Student: The target is a TetR/AcrR family transcriptional regulator from Actinomycetes, and the sequence shown may be one domain of it.
Target sequence: MRARERILDAATALMERSGFEAVNMLAVAREAEVSRQTVYAHFGSREDLISEAIIRISGQVFDRVNARLTTASDAAEHVVEFVVAVRSEFRQHPVLGALAFPDRGSPLFDDQLFARATPVAERFLAPIAAREPRLAARFDDVVEITLRFGLSILLFDSDAVRTDDDLRAFLRRSLLPALTL
Starting binder, a minibinder: MSDDDDFDDDDDEFDDFDFDPRFGSPHFRYELFLDLLDVFSAAPEPVSDGADSADDVEEYLRDFFRPRLRRRR

The predicted pose of the binder on its target:
Amino acid sequence: MRARERILDAATALMERSGFEAVNMLAVAREAEVSRQTVYAHFGSREDLISEAIIRISGQVFDRVNARLTTASDAAEHVVEFVVAVRSEFRQHPVLGALAFPDRGSPLFDDQLFARATPVAERFLAPIAAREPRLAARFDDVVEITLRFGLSILLFDSDAVRTDDDLRAFLRRSLLPALTL
Amino acid sequence: MSDDDDFDDDDDEFDDFDFDPRFGSPHFRYELFLDLLDVFSAAPEPVSDGADSADDVEEYLRDFFRPRLRRRR
Repeated sequence: MRARERILDAATALMERSGFEAVNMLAVAREAEVSRQTVYAHFGSREDLISEAIIRISGQVFDRVNARLTTASDAAEHVVEFVVAVRSEFRQHPVLGALAFPDRGSPLFDDQLFARATPVAERFLAPIAAREPRLAARFDDVVEITLRFGLSILLFDSDAVRTDDDLRAFLRRSLLPALTL
Repeated sequence: MSDDDDFDDDDDEFDDFDFDPRFGSPHFRYELFLDLLDVFSAAPEPVSDGADSADDVEEYLRDFFRPRLRRRR
């Protein structure tokens, strides 16, 4: 494995285990088993390390969510798997929650999270409207309701949604009827 | 594994000048996440055959994300 990839993997692992403050030139060098000078040669600063780790995680998240959605057999399964996949990514990458919910696990007081998440959900859910024209007339409501369920699932845990299979069962009996799916 | 001197002039010079003091704050982190959401809504569609779509998305993210993180004066 190339030294640059080992360094980036180390920075990613440190960020996910211990947050932003754990990612520095010395800690990453120790984790990657390279000299500090080697880290500096590949990444010019601590900010570069942190930026590249976030970029790496984000690209992986984007690809995994897309890949899981391509396996959905119909609109109902697509909606369920969107919520399940996103929650799974937040669990695998705690840095996502640390960014999105930075005030002790809560979002900041404004409307920006929901407003900015809406076009993302529109993008990932768009195939259901394209495939089933009857859903196109209700697509804004599908996005709105799905986002409200999804944000609640990301913020709060319970026995009803503990595993991905628990979450699927919950969404099928709650979210899908709300969407008339 | 060699023990290189950790006090290289190169390391001190770049880290001190480029570090944004807001980088770890809750508001800065929240703004980063909002930027990621903007990128995700606009990113190129992945190739359906499973090629290196992660690399394509990373390059797109880098074009939007890194200049914002490194702000120069």
Every structure and outcome discussed here is a computational estimate drawn from modelled interfaces; none has been measured. The starting binder is the first incumbent, meaning the best design so far. Is its predicted binding to the target lower or higher after a double replacement, Asp15 to Gln and Tyr30 to Phe?

Tutor: Neither; the prediction is essentially the same, so the incumbent stays. Tyr30, on the binder's second helix, packs against the target's Pro102, Leu108, Asp110 and Leu113, and hydrogen-bonds to Asp110 and to the backbone of Leu113. Phe30 keeps only the packing on Pro102 and Leu113. Residue 15, on the first helix, has little to do with the target either way. Perhaps the ring's greasy packing matters more than its hydroxyl, though the paired change prevents a firm reading.

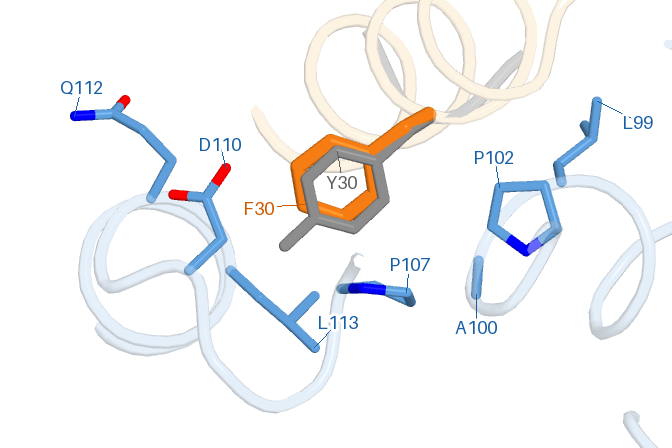
Tyr30 to Phe, with the old side chain in gray, the new one in orange and target residues including Pro102, Asp110 and Leu113 in blue. In every panel, a dashed line is a polar contact in that particular model; the description keeps to bonds found in a majority of the models.

Student: I was wondering whether Phe23 to Tyr, made on that same starting binder, makes it a weaker binder of the target.

Tutor: Not weaker, just equivalent by prediction, and the incumbent is unchanged. Residue 23 lies in the loop before the second helix. Phe23 packs on the target's Phe20 and Ile50, and Tyr23 does the same. The likely reason is that tyrosine keeps the aromatic ring, so the added hydroxyl changes little.

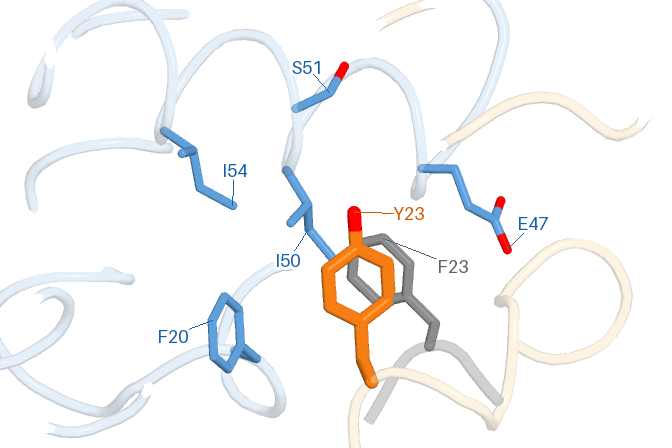
Phe23 to Tyr, shown with target residues Phe20, Glu47, Ile50, Ser51 and Ile54.

Student: Next, Asp8 to Asn together with Arg70 to Gln. Is that variant a weaker or stronger partner for the target?

Tutor: Apparently neither; it is predicted to match the incumbent, which stays. Residue 8 is in a loop with no lasting contact to the target before or after. Arg70, on the third helix, forms a salt bridge with the target's Asp48, and Gln70 replaces it with a hydrogen bond to the same residue. A polar link without the charge may be enough here, although a second residue changed too.

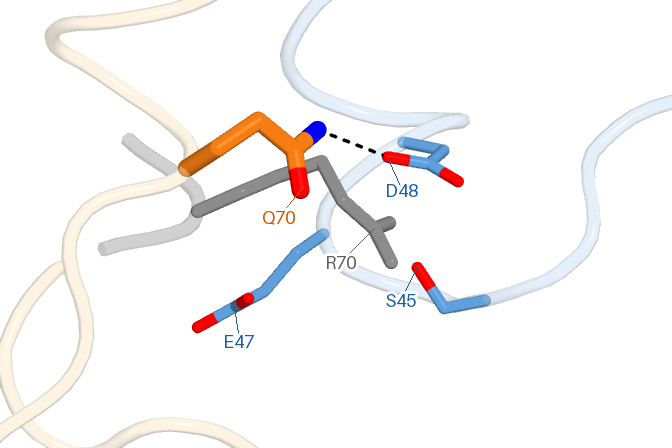
Arg70 to Gln, shown with target residues Ser45, Glu47 and Asp48.

Student: Would Phe65 to Leu, alone, help or hurt the interaction with the target?

Tutor: Help, according to the prediction: a plain improvement. The variant becomes the incumbent, so Leu65 is carried forward. Phe65, on the third helix, packs on the target's Ile54 and Ile55, while Leu65 makes only slight contact with Ile55. Direct contact at this position therefore doesn't explain the gain. Elsewhere, the binder's Phe23 now also reaches Ile54, and Arg29 hydrogen-bonds to the backbone of Ala98. One inference is that a smaller side chain relieves crowding and lets neighbours settle closer.

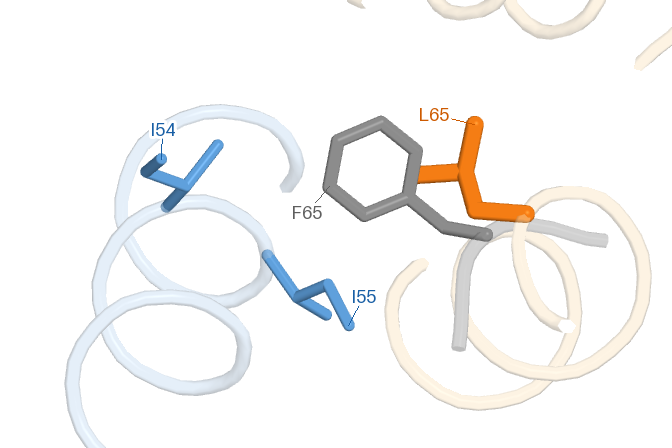
Phe65 to Leu, shown with target residues Ile54 and Ile55.

Student: On the Leu65 design, would swapping the incumbent for a variant with Phe23 to Glu and Arg62 to Tyr improve our hit against the target?

Tutor: No, a large setback by prediction, so neither replacement is kept. In the incumbent, Phe23 packs on the target's Phe20, Ile50 and Ile54, and Arg62, on the third helix, packs on Ile55 and pairs with the acidic Glu52. For the variant, the model can't settle on a reliable way for the two proteins to dock, so no new contacts can be read. A charged glutamate probably suits that greasy patch badly, and Tyr62 can't offer the positive charge that Glu52 was pairing with. The prediction doesn't say how much each contributes.

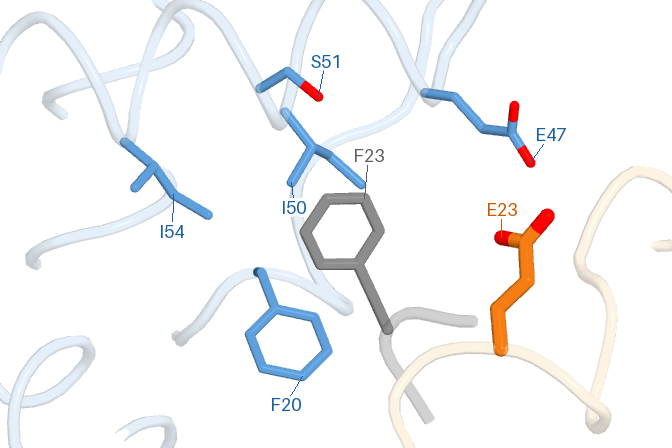
Phe23 to Glu, with the variant laid onto the earlier design's pose, near target residues Phe20, Glu47, Ile50, Ser51 and Ile54.

Student: If we swap in a variant with Phe19 to Tyr and Asp38 to Ser, does the binder hold onto the target any differently?

Tutor: Not really; the predicted hold is the same, and the incumbent stands. Residue 19, in a loop, only brushes the target's Arg46 in either form. Asp38, on the second helix, packs on Arg116 and forms a salt bridge with it. Ser38 keeps a hydrogen bond to Arg116, which may partly make up for the lost charge.

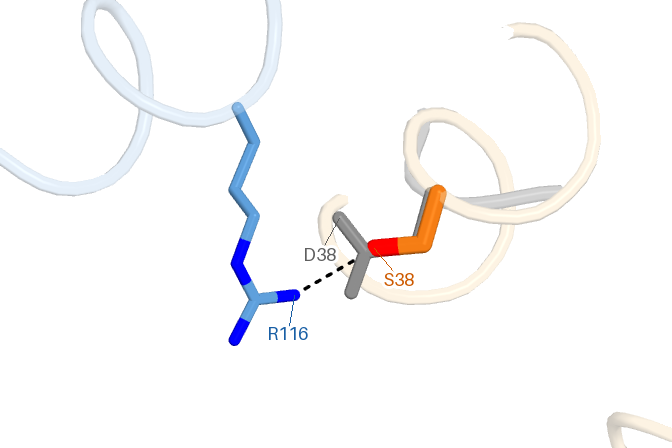
Asp38 to Ser, shown with target residue Arg116.

Student: Is predicted binding lower or higher after Ser41 to Val?

Tutor: Lower, by a plain margin, so Ser41 remains. This residue is on the second helix, against the target's Pro119 and Val120. Val41 keeps that packing and even gains a hydrogen bond from its own backbone to Arg123, so the local contacts don't explain the loss. Farther off, the binder's Phe23 loses Ile54 and Arg29 loses its bond to the backbone of Ala98. The bulkier valine may shift the binder slightly, but that is only an inference.

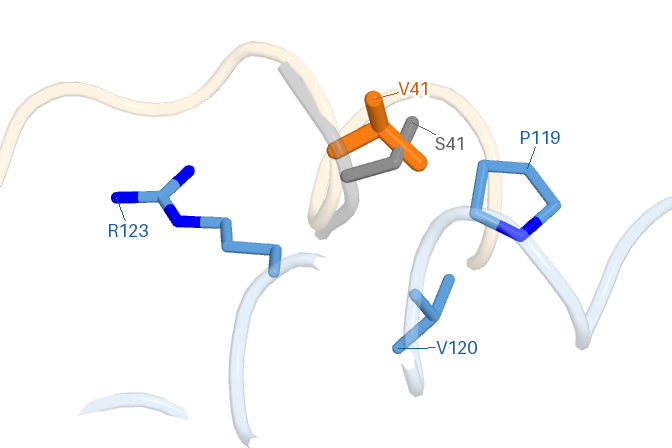
Ser41 to Val, shown with target residues Pro119, Val120 and Arg123.

Student: Does Phe33 to Asp make the incumbent a weaker binder of the target?

Tutor: Yes, a far weaker binder by prediction, and Phe33 is retained. It sits on the second helix, packed on the target's Phe90, Leu99, Ala100 and Leu113. With Asp33, the model no longer finds a dependable docked arrangement. This is a single replacement, so the predicted loss belongs to it. The probable reason is that a small, negatively charged side chain can't fill or suit a pocket lined with nonpolar residues.

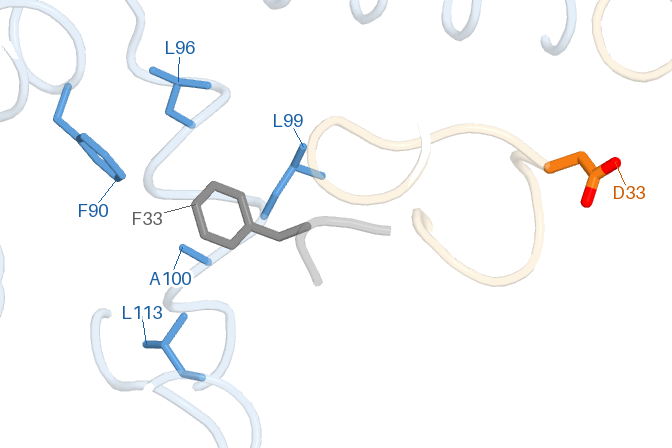
Phe33 to Asp, with the variant laid onto the earlier design's pose, near target residues Phe90, Leu96, Leu99, Ala100 and Leu113.

Student: Now Leu32 to Val with Leu61 to Phe. Is this variant a weaker or stronger partner?

Tutor: Stronger, it appears, by a plain predicted margin. It becomes the incumbent, carrying Val32 and Phe61 alongside Leu65. Val32, on the second helix, still packs on the target's Leu99, as Leu32 did. On the third helix, Leu61 touched only Ser58, whereas Phe61 packs on Ser58, Gly59 and Phe62. The larger aromatic surface may account for the gain, but the two replacements were never separated.

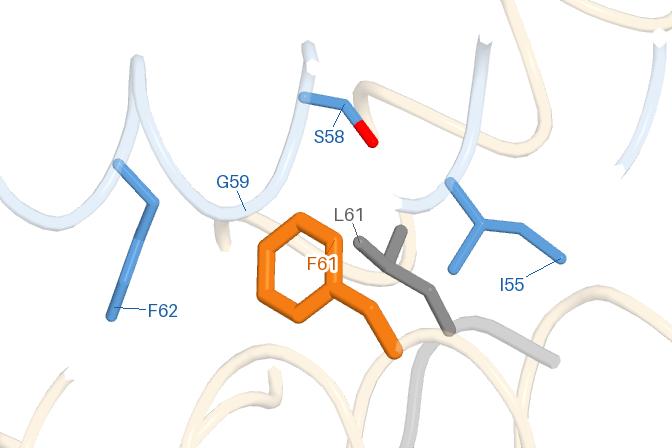
Leu61 to Phe, shown with target residues Ile55, Ser58, Gly59 and Phe62.

Student: Starting from that design, would Leu34 to Trp plus Leu65 to Tyr help or hurt?

Tutor: Hurt, and severely, by prediction; both leucines stay. Leu34, on the second helix, packs on the target's Gln112 and Arg116, and Leu65 packs on Ile55. The variant has no trustworthy modelled placement on the target. Both new side chains are much larger, so crowding is a reasonable suspicion, with no way to tell which one matters more.

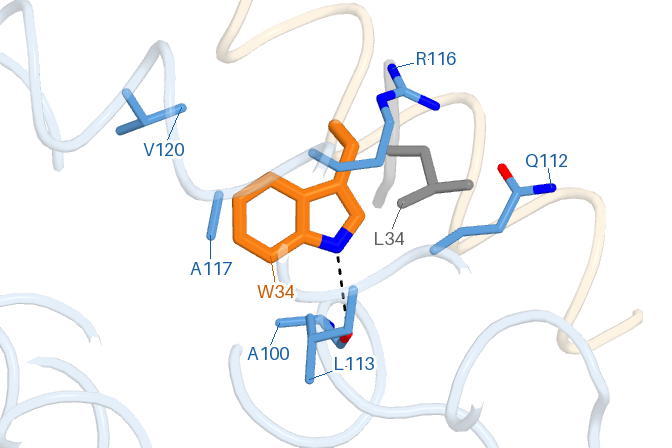
Leu34 to Trp, shown with target residues Ala100, Gln112, Leu113, Arg116, Ala117 and Val120.

Student: Would a variant with Glu58 to Gly and Arg62 to Tyr be an improvement on the incumbent?

Tutor: No, another large predicted setback, and the incumbent is unchanged. Both residues are on the third helix. Glu58 forms a salt bridge with the target's Arg56, and Gly58 has no lasting contact. Arg62 pairs with Glu52 and packs on it and on Ile55, despite lying near the like-charged Arg4; Tyr62 keeps only the packing on Glu52. Losing both charge pairs is a plausible cause, though their shares can't be divided.

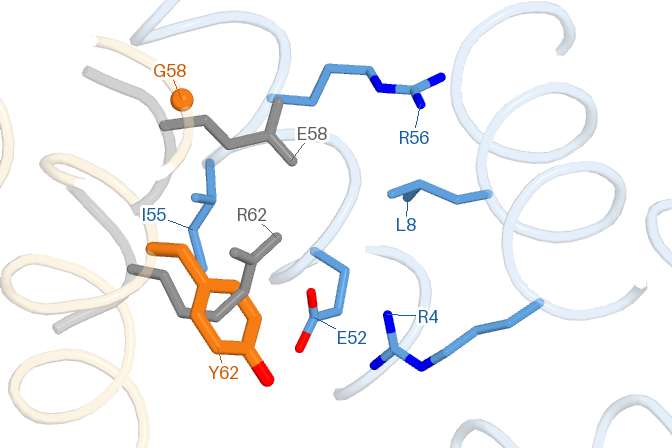
Arg62 to Tyr and Glu58 to Gly, shown with target residues Arg4, Leu8, Glu52, Ile55 and Arg56.

Student: With Asp12 to Glu, does the binder hold on any differently?

Tutor: Not really; the prediction is level, and Asp12 stays. Residue 12 is on the first helix, without a steady target contact in either form. The replacement also preserves the negative charge, so little change is unsurprising.

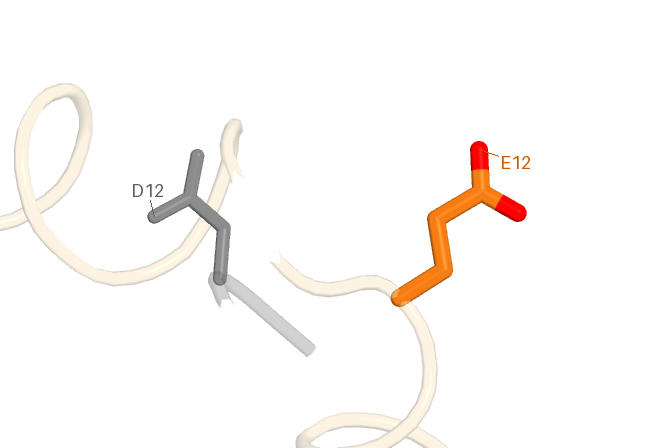
Asp12 to Glu, with the old binder laid onto the new pose and no target residue close enough to be drawn.

Student: Is predicted binding lower or higher with Pro21 to Met and Ser53 to Met?

Tutor: Neither; it is about the same, and the incumbent stays. Residue 21, in a loop, doesn't engage the target in either form, and residue 53, on the third helix, only grazes Asp63 before and after. New contacts do appear elsewhere, including a hydrogen bond from the binder's Asp12 to Tyr40, yet they bring no predicted gain. The contacts don't show why.

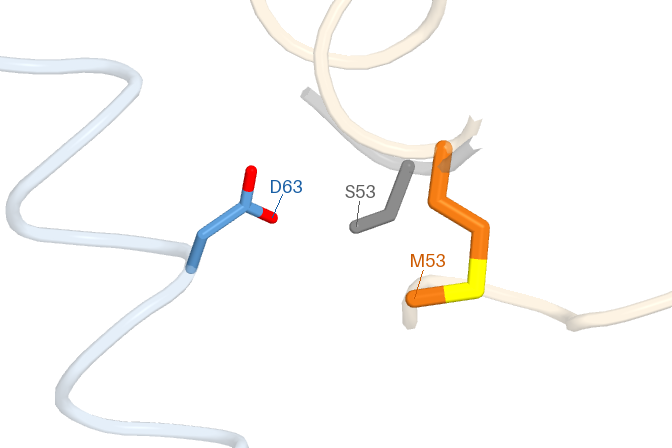
Ser53 to Met, shown with target residue Asp63.

Student: Does Phe23 to Gln, combined with Leu65 to Tyr, make a weaker binder?

Tutor: Yes, much weaker by prediction, so Phe23 and Leu65 remain. Phe23 packs on the target's Phe20, Glu47, Ile50 and Ile54, while Gln23 keeps only Glu47. Tyr65 still packs on Ile55, as Leu65 did. Glutamine's polar side chain probably serves the greasy patch poorly, but Tyr65 may share the blame.

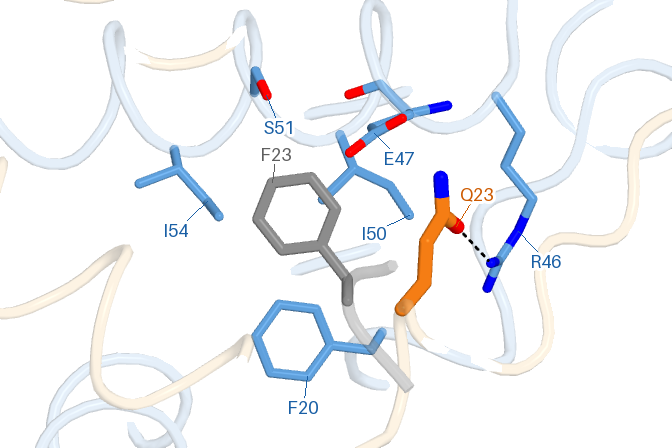
Phe23 to Gln, shown with target residues Phe20, Arg46, Glu47, Ile50, Ser51 and Ile54.

Student: And Phe14 to Leu with Phe40 to Met: a weaker or stronger partner?

Tutor: Apparently neither; the prediction is a tie, and the incumbent is kept. Phe40, on the second helix, packs on the target's Ser58, Val61, Phe62, Val120 and Phe124. Met40 gives up Ser58 and Val61 but keeps the rest, along with the hydrogen bond from its backbone to Arg123. On the first helix, Leu14 gains packing on Met25, Arg36 and Tyr40. Those gains may offset the losses, since methionine is still large and nonpolar.

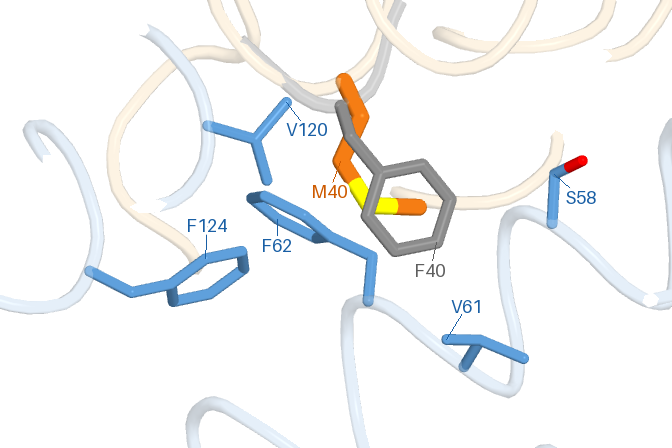
Phe40 to Met, shown with target residues Ser58, Val61, Phe62, Val120 and Phe124.

Student: Which design is best overall?

Tutor: The incumbent with Phe65 to Leu, Leu32 to Val and Leu61 to Phe. It is predicted to bind far better than the starting binder, and its modelled interface is confident.
Final binder: MSDDDDFDDDDDEFDDFDFDPRFGSPHFRYEVFLDLLDVFSAAPEPVSDGADSADDVEEYFRDFLRPRLRRRR

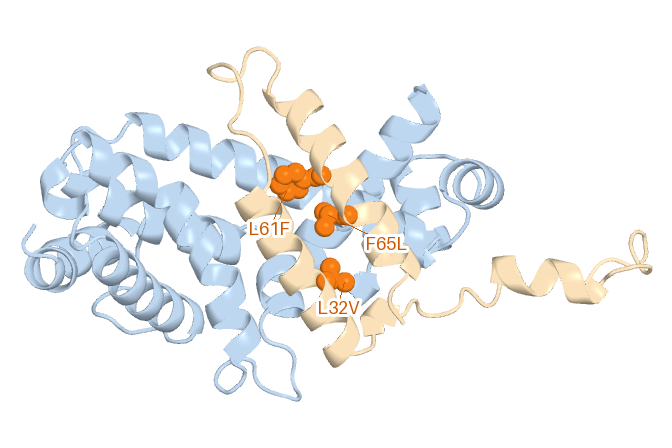
The whole final complex, with the target in pale blue, the binder in pale orange and the side chains that differ from the start as orange spheres.

Student: So what does this target want from a binder?

Tutor: The predictions favor a greasy second helix flanked by well-placed charges. Phe33 is the clearest anchor: its nonpolar pocket calls for a large nonpolar side chain, and aspartate there is predicted to be ruinous. Position 23 favors an aromatic ring, with Phe and Tyr equivalent; Glu and Gln both appear in large losses, though always beside another replacement. At position 40, a big nonpolar side chain seems to suffice.

Size needs care. Position 65 favors leucine over phenylalanine, and tyrosine there features in two poor variants, never alone. Position 41 favors small serine over valine. Tryptophan at 34 is suspect but untested by itself. Phe61 looks useful for covering Ser58, Gly59 and Phe62, though its benefit is tied to Val32.

For charge, the safest course is to keep Arg62 facing the target's Glu52 and Glu58 facing Arg56, since variants lacking them fare badly, always in combination. Positions 38 and 70 seem more forgiving: a polar side chain that can still hydrogen-bond to Arg116 or Asp48 appears adequate. Above all, avoid putting charge into the greasy patches, and don't assume that more contacts mean better predicted binding.